# Minibinder mutations against a Rhodotorula DUF1857 protein

The target is a DUF1857-domain-containing protein from Rhodotorula.

Target sequence: MPAFAATRPVNPPGSSPSLTADQLWAGLGIKARNPQQFVPAITACRVVEETEDKVTRIVRFNDGPEIKEEVHFFPPTIAYFEMSPPSPAPPIRITNLVSYGPPPSHDLLLTFSFAPKLPHLADDEARKLSPEELNDKVGEGVEKAIEVIRDMAREGKL

Starting binder sequence: MSETREKVLEELAEISERAIAEVLSQSKGSDESPAEKKARAREMFEAAVEKKSERFRAEMSDDDFDDLLDEFKDYADFAFVMFKAFEDYF

Predicted starting complex, target first:
């Protein structure tokens, strides 16, 4: 069963506007509370508890069951999600991680990770995919989130 | 007791996941609606479970197995929407 993570540059060449780390982090906070814009399969979300460093939400994926998620914030770089799917699926732990590439550019990077497995694949199907194929699929989700946040910045919402 | 229940749940999950993966693979690019695909996956799941039903009921009892199947509906629905979401990226 593959745990997996994919990383994408936040500000690749030609992107506009450039996102700051503060804007990216603010966008991830919006994703935690209103994920529908970021994840098309999520069709409903309600926050049932909120503190400074934690959001508990109930989400629905299309016509599927309601799923409880706890989001733990470790500002300014780590949002940690724990999804509680129906038994017998184990809790799925997802990290949205802000990091930086090597000098001299120190490019701003966003990583999503999934453990103990990607919830999107049967185990047999996951074993058939190369690391490159997994990176393409998971990385599309990272890129989508970045572009949603870039749109928010363009609109002056961050 | 909880170990037997857990093992049967894992078998049901494997049967369900295989049925969903088969339906989604067979219908790739078709005009079939998500609801139609879900119904076909449910039919395949039920047929496969029926073939093993005598064993499951012997391991757990009729009442306990029926209760487990009722609880399993949420997992089956979850697995379908997750795998369908992944298919939509292809």
């Amino acid at each position: 069963m593959p745990a997996f993570a994919a990383t994408r540059p936040v500000n690749p060449p030609g992107s506009s506007p450039s996102l700051t780390a503060d804007q990216l982090w603010a966008g991830l906070g919006i994703k935690a509370r209103n994920p529908q814009q970021f994840v098309p399969a999520i069709t409903a979300c309600r926050v049932v508890e909120e503190t400074e460093d934690k959001v508990t939400r109930i989400v629905r994926f299309n016509d599927g069951p309601e799923i409880k998620e706890e989001v733990h914030f470790f500002p300014p770089t780590i949002a940690y999600f724990e999804m509680s799917p129906p038994s017998p699926a184990p809790p799925i732990r997802i990290t949205n991680l802000v990091s930086y590439g090597p000098p001299p550019s120190h490019d701003l990077l966003l990583t999503f990770s999934f453990a103990p497995k990607l919830p999107h694949l049967a185990d047999d199907e996951a074993r058939k995919l190369s690391p490159e194929e997994l990176n393409d699929k998971v990385g599309e989700g990272v890129e989508k989130a970045i572009e949603v946040i870039r749109d928010m910045a363009r609109e002056g919402k961050l | 007791m909880s170990e037997t229940r857990e093992k049967v749940l894992e078998e049901l999950a494997e049967i369900s996941e295989r049925a969903i993966a088969e339906v989604l693979s067979q219908s790739k690019g078709s005009d079939e609606s998500p609801a139609e695909k879900k119904a076909r996956a449910r039919e395949m799941f039920e047929a496969a479970v029926e073939k093993k039903s005598e064993r499951f009921r012997a391991e757990m009892s009729d009442d306990d197995f029926d209760d487990l199947l009722d609880e399993f509906k949420d997992y089956a629905d979850f697995a379908f929407v997750m795998f369908k979401a992944f298919e939509d990226y292809f």

All structures and changes in binding described here are computed predictions, and none has been checked by measurement.

## Step 1: Asp88 to Glu

Changing the binder's Asp88 to Glu decreases predicted affinity. Asp88 sits in the C-terminal loop and has no steady contact with the target in the starting design. Glu keeps the charge and adds one methylene group, but the variant cannot be placed reliably on the target, so the contacts offer no explanation. The starting design is kept.

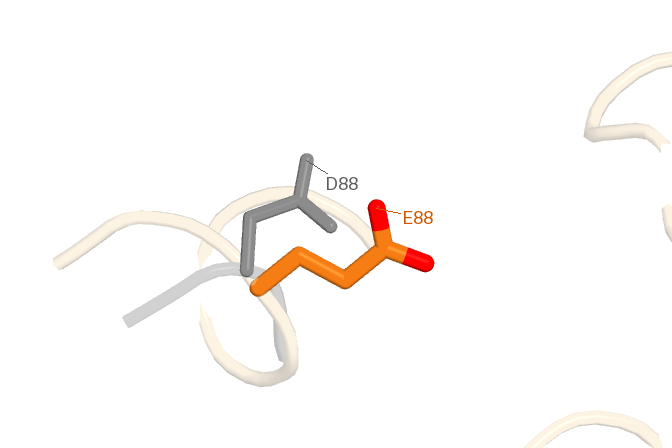
Asp88 to Glu, with no target residue near enough to draw; in close-ups the old side chain is gray, the new one orange and target residues blue. These views use one predicted model apiece and draw its polar contacts as dashes; a bond that most other predictions lack is treated as absent in the text.

## Step 2: Phe78 to Tyr and Val81 to Ala

With Phe78 changed to Tyr and Val81 to Ala, both in the binder's third helix, predicted affinity increases. Tyr78 lies against the same nonpolar target residues as Phe did: Pro65, Ile67, Met83, Pro85 and Pro86. Val81 touched the target's Phe61 and Gly64. Ala81 keeps Phe61, gives up Gly64 and forms a backbone hydrogen bond to the target's Asn62.

The smaller side chain may let the helix settle closer to that target loop, while Tyr preserves the aromatic packing. Because the mutations arrive together, neither can be credited alone. Both are carried forward.

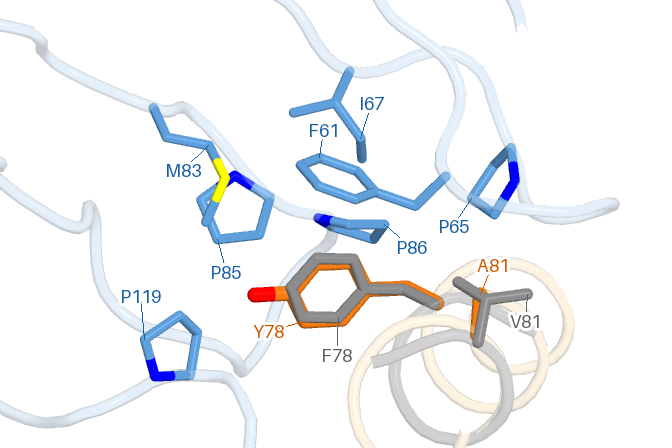
Phe78 to Tyr and Val81 to Ala, with target residues Phe61, Pro65, Ile67, Met83, Pro85, Pro86 and Pro119.

## Step 3: Tyr75 to Asp

Predicted affinity decreases sharply when the binder's Tyr75 becomes Asp. From the third helix, Tyr75 rests on the target loop formed by Ser87, Pro88 and Ala89. The Asp variant has no dependable bound position, so its contacts are unknown. A likely reason for the loss is that a short, charged side chain cannot cover this largely nonpolar surface as an aromatic ring does. Tyr75 stays.

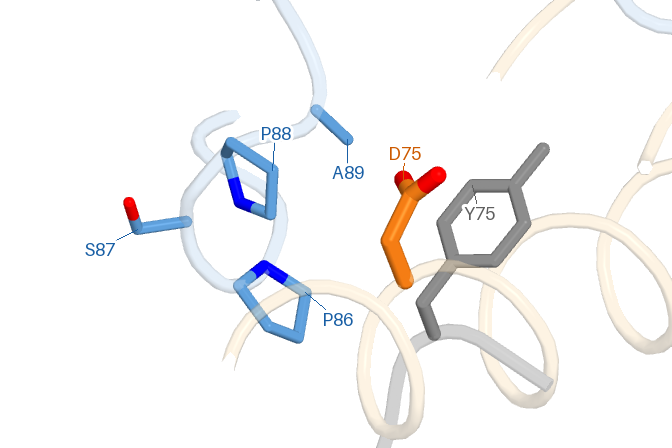
Tyr75 to Asp beside target residues Pro86, Ser87, Pro88 and Ala89.

## Step 4: Phe86 to Leu

Replacing the binder's Phe86 with Leu decreases predicted affinity. Phe86, near the end of the third helix, touches the target's His120, Leu121 and Lys137. Leu keeps His120 and Leu121 but no longer reaches Lys137. The binder also loses the backbone hydrogen bond between its Phe90 and that lysine, along with the contact between its Ala21 and the target's Glu125.

Being hydrophobic seems insufficient here, and the larger ring probably helps bridge the target's loop and helix. Phe86 is retained.

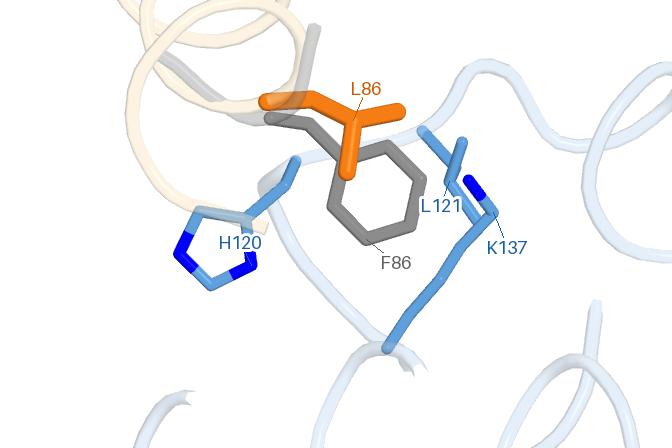
Phe86 to Leu with target residues His120, Leu121 and Lys137.

## Step 5: Met82 to Ala

The binder's Met82 to Ala mutation leaves predicted affinity essentially unchanged. Met82, in the third helix, fits against the target's Phe61, Pro119 and His120. Ala only grazes His120 and Ala122, and the binder shifts on the target.

In the new position, binder Ala81 loses Phe61 and its hydrogen bond to Asn62, and binder Leu24 replaces Ala21 against the target's Glu125. Binder Asp74 and Tyr78 pick up the target's Pro65 and His120, respectively. These new contacts may offset the lost ones. The best design so far keeps Met82.

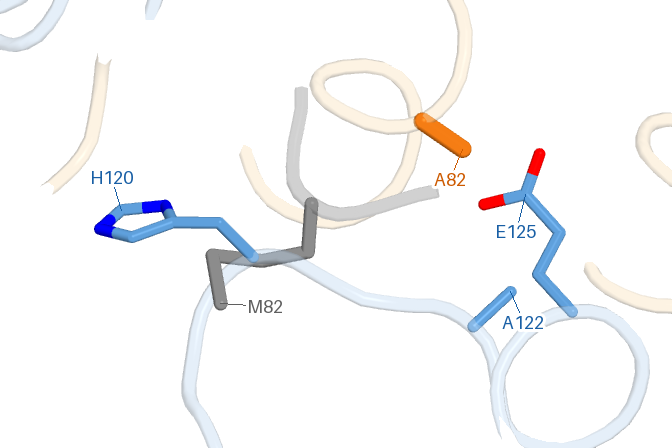
Met82 to Ala, with the old binder laid onto the new pose, near target residues His120, Ala122 and Glu125.

## Step 6: Tyr89 to Pro

Putting Pro in place of the binder's Tyr89 increases predicted affinity. In the C-terminal loop, Tyr89 lay against the target's Pro40 and Ala41, whereas Pro only brushes Pro40. Nearby, the binder's Phe86 and Asp88 gain backbone hydrogen bonds to the target's Lys137, while Phe90 loses its own.

Proline restricts backbone motion, so it may hold the tail in a shape that presents carbonyl oxygens to the lysine. That could outweigh the lost ring contacts. Pro89 joins the best design so far.

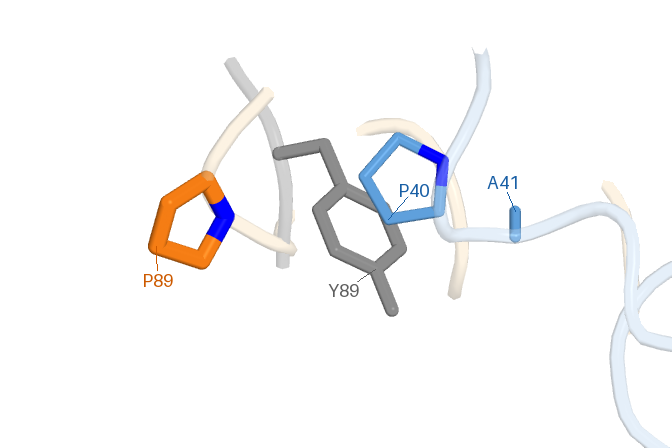
Tyr89 to Pro next to target residues Pro40 and Ala41.

## Step 7: Ala81 to Arg and Phe90 to Leu

Together, the binder mutations Ala81 to Arg and Phe90 to Leu bring a large decrease in predicted affinity. Ala81 sat against the target's Phe61 with its backbone bonded to Asn62, and the terminal Phe90 leaned on the target's Lys137. No trustworthy arrangement of the complex emerges for the variant.

Arg may be too bulky for the close approach at position 81, and Leu may cover less surface than Phe, but the two effects cannot be separated. Neither mutation is kept.

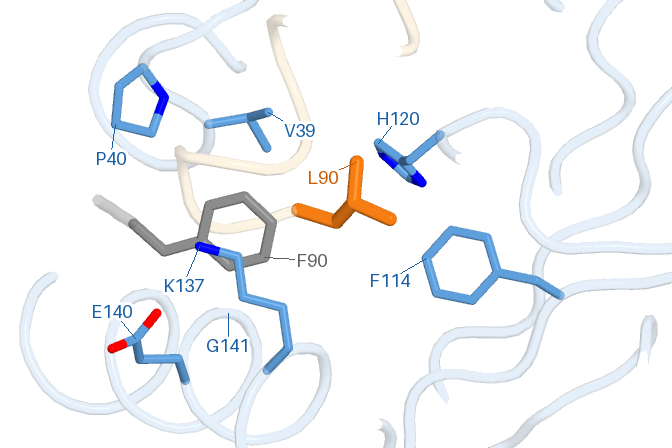
Phe90 to Leu, with the variant laid onto the earlier design's pose, among target residues Val39, Pro40, Phe114, His120, Lys137, Glu140 and Gly141.

## Step 8: Ala79 to Arg

When the binder's Ala79 becomes Arg, predicted affinity decreases markedly. Ala79, in the third helix, has no lasting target contact. Arg reaches far enough to hydrogen bond to the backbone of the target's Pro119 and Leu121, but its positive charge ends up near the target's Lys117.

The first helix is affected too. Binder Glu17 comes near the like-charged target Asp123, binder Arg18 loses its salt bridge to Asp124, and binder Ala13 and Ala21 lose the target's Pro88 and Glu125, respectively. Repulsion and disturbed packing probably cost more than the hydrogen bonds return. Ala79 remains.

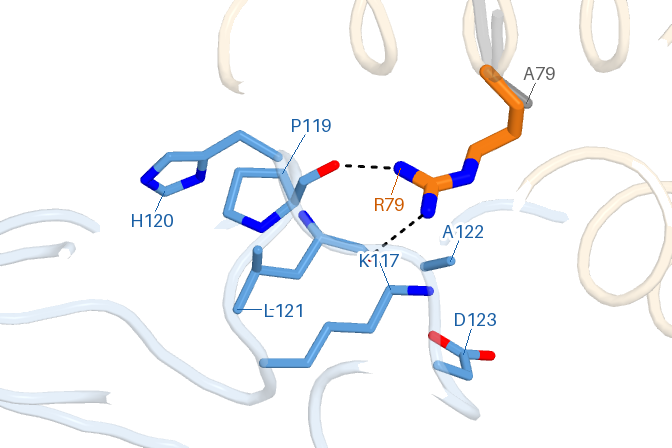
Ala79 to Arg with target residues Lys117, Pro119, His120, Leu121, Ala122 and Asp123.

## Step 9: Met82 to Lys

A steep decrease in predicted affinity follows the change of the binder's Met82 to Lys. Where Met touched the target's Phe61, Pro119 and His120, Lys contacts Leu121 and carries its charge close to Lys117. The binder's Ala81 loses Phe61, its Arg18 loses Asp124 and its Ala21 loses Glu125. New contacts from binder Leu24 to target Glu125, and from binder Asp74 and Asp77 to target Pro65, apparently do not compensate.

Since Ala was tolerated here, the added charge is a likelier cause than the removal of Met. As in step 8, a positive group near Lys117 accompanies a large loss. The mutation is dropped.

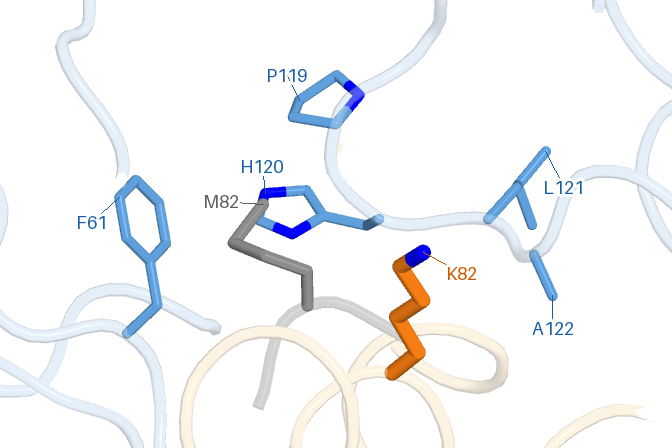
Met82 to Lys among target residues Phe61, Pro119, His120, Leu121 and Ala122.

## Step 10: Ala21 to Tyr

Predicted affinity increases with Tyr in place of the binder's Ala21. This position in the first helix touches the target's Glu125 both before and after the mutation. The ring plausibly covers more of the glutamate's carbon chain than a methyl group can, while its hydroxyl suits polar surroundings.

The salt bridge between binder Arg18 and target Asp124 disappears, which suggests that it is dispensable. Tyr21 is carried forward.

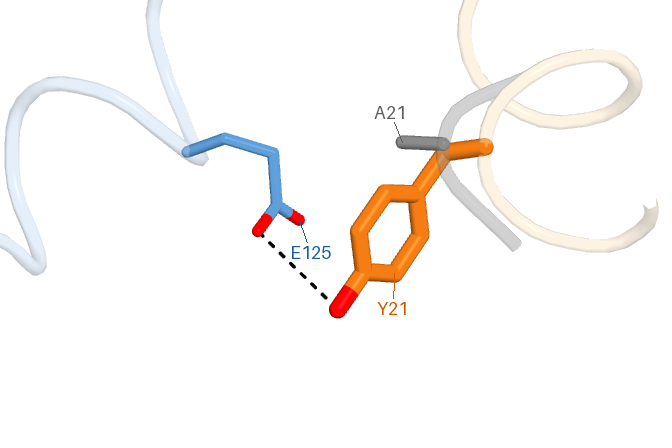
Ala21 to Tyr against target residue Glu125.

## Step 11: Lys38 to Arg

Swapping the binder's Lys38 for Arg makes no appreciable difference to predicted affinity. From the second helix, Lys38 forms a salt bridge with the target's Asp63. Arg preserves the bridge and adds some packing against the same residue. Either positive side chain appears to serve, and the best design so far retains Lys38.

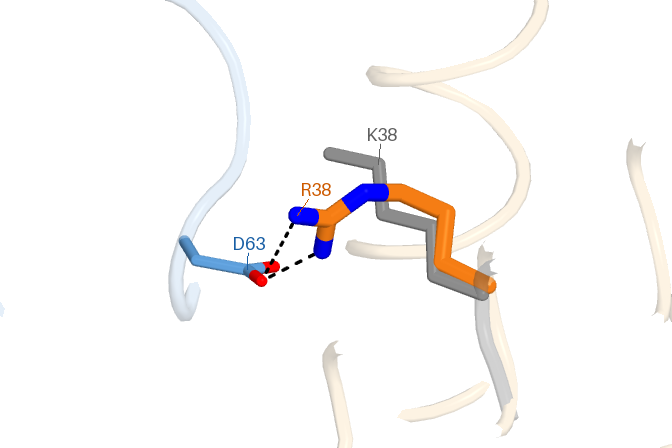
Lys38 to Arg facing target residue Asp63.

## Step 12: Pro34 to Lys

Mutating the binder's Pro34 to Lys decreases predicted affinity. Pro34, in the second helix, makes no consistent target contact, while Lys hydrogen bonds to the target's Asn62. The binder's C-terminal region also rearranges. Its Phe86 gains the target's Leu129 and its Phe90 gains Gly141, but its Asp88 and Pro89 both leave Pro40, and Pro89 leaves Lys144.

An exposed hydrogen bond competes with water and may be worth little against these losses. The contacts do not show why the tail responds. Pro34 is kept.

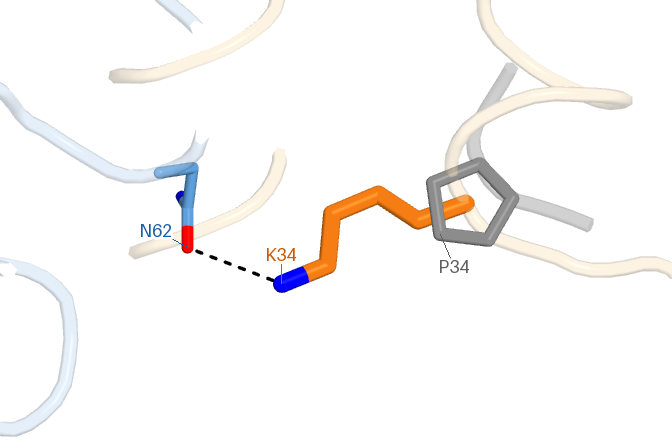
Pro34 to Lys near target residue Asn62.

## Step 13: Asp31 to Gly

With Gly replacing the binder's Asp31, predicted affinity decreases. Neither residue holds a contact with the target from this loop between the first two helices. Even so, binder Asp88 loses its backbone hydrogen bond to the target's Lys137, and binder Asp88 and Pro89 move off Pro40, while binder Phe86 gains Leu129.

Glycine may loosen the loop and indirectly alter how the binder sits, though no direct contact accounts for the result. Asp31 stays.

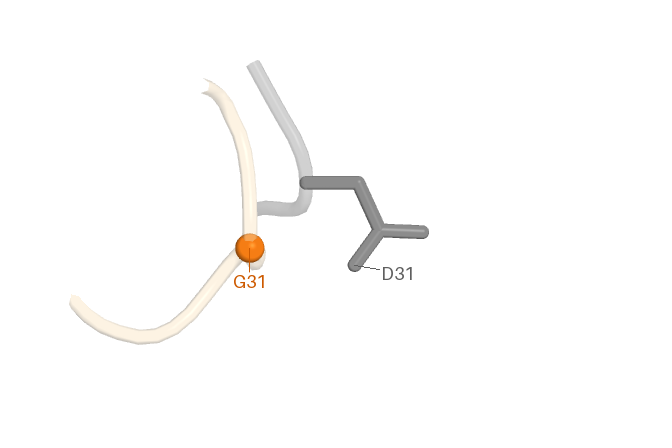
Asp31 to Gly, with no target residue close enough to be drawn.

## Step 14: Tyr78 to Arg

Changing the binder's Tyr78 to Arg greatly decreases predicted affinity. In the best design so far, this third-helix ring nestles among the target's Pro65, Ile67, Met83, Pro85, Pro86 and Ala89. The Arg variant's placement is too uncertain to assign contacts.

Both Phe and Tyr fit this nonpolar patch, which offers no acidic partner for a positive charge. Losing the ring and introducing that charge probably both hurt. Tyr78 is retained.

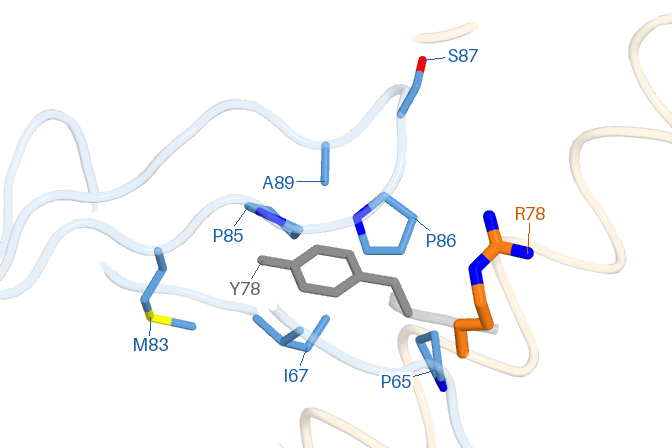
Tyr78 to Arg with target residues Pro65, Ile67, Met83, Pro85, Pro86, Ser87 and Ala89.

## Step 15: Asp88 to Glu

In the best design so far, changing the binder's Asp88 to Glu leaves predicted affinity about level. Asp88 now touches the target's Pro40 and makes a backbone hydrogen bond to Lys137. Glu keeps the Pro40 contact but lacks that bond, and binder Pro89 slips off Pro40.

The same mutation decreased predicted affinity in step 1, so its effect seems to depend on the surrounding design, perhaps including the stiffer tail. Asp88 is kept.

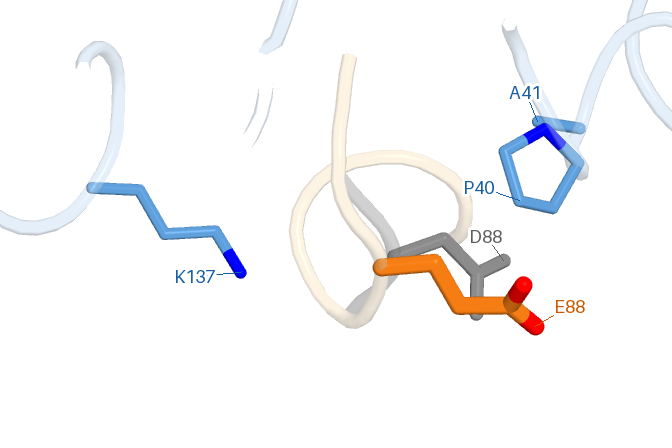
Asp88 to Glu with target residues Pro40, Ala41 and Lys137.

## The resulting design

The best design overall comes from step 10 and carries Ala21 to Tyr, Phe78 to Tyr, Val81 to Ala and Tyr89 to Pro. Its predicted affinity is far higher than that of the starting design, and its interface is modelled with confidence.

Final binder sequence: MSETREKVLEELAEISERAIYEVLSQSKGSDESPAEKKARAREMFEAAVEKKSERFRAEMSDDDFDDLLDEFKDYADYAFAMFKAFEDPF

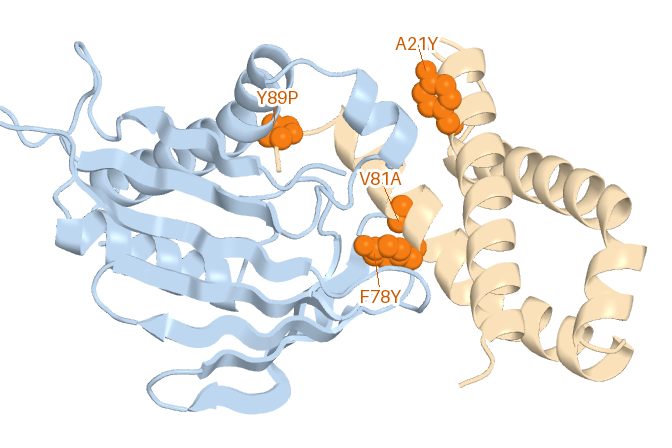
The whole final complex, with the target in pale blue, the binder in pale orange and the side chains that differ from the start as orange spheres.

## What this target wants from a binder

The predictions favor an aromatic face on the binder's third helix. Position 75 suits a ring against the target's Ser87 to Ala89 loop, and position 78 suits Tyr or Phe in the patch around Ile67 and Met83. Phe at 86 spans the target's His120, Leu121 and Lys137 better than Leu. Binder Phe83 and Phe90 also contact His120, although neither is tested alone. Position 82 accepts uncharged Met or Ala, and Ala at 81 is favored in combination with Tyr78.

Around this core, the models prefer Tyr at binder position 21 against the target's Glu125 and Pro at 89, with nearby backbone groups bonding to Lys137. Lys or Arg at binder position 38 pairs with the target's Asp63.

The predictions argue against charged replacements for the rings at 75 and 78, and against positive side chains at 79 or 82, near the target's Lys117. They also favor leaving the binder's Asp31 and Pro34 in place, even though neither steadily touches the target.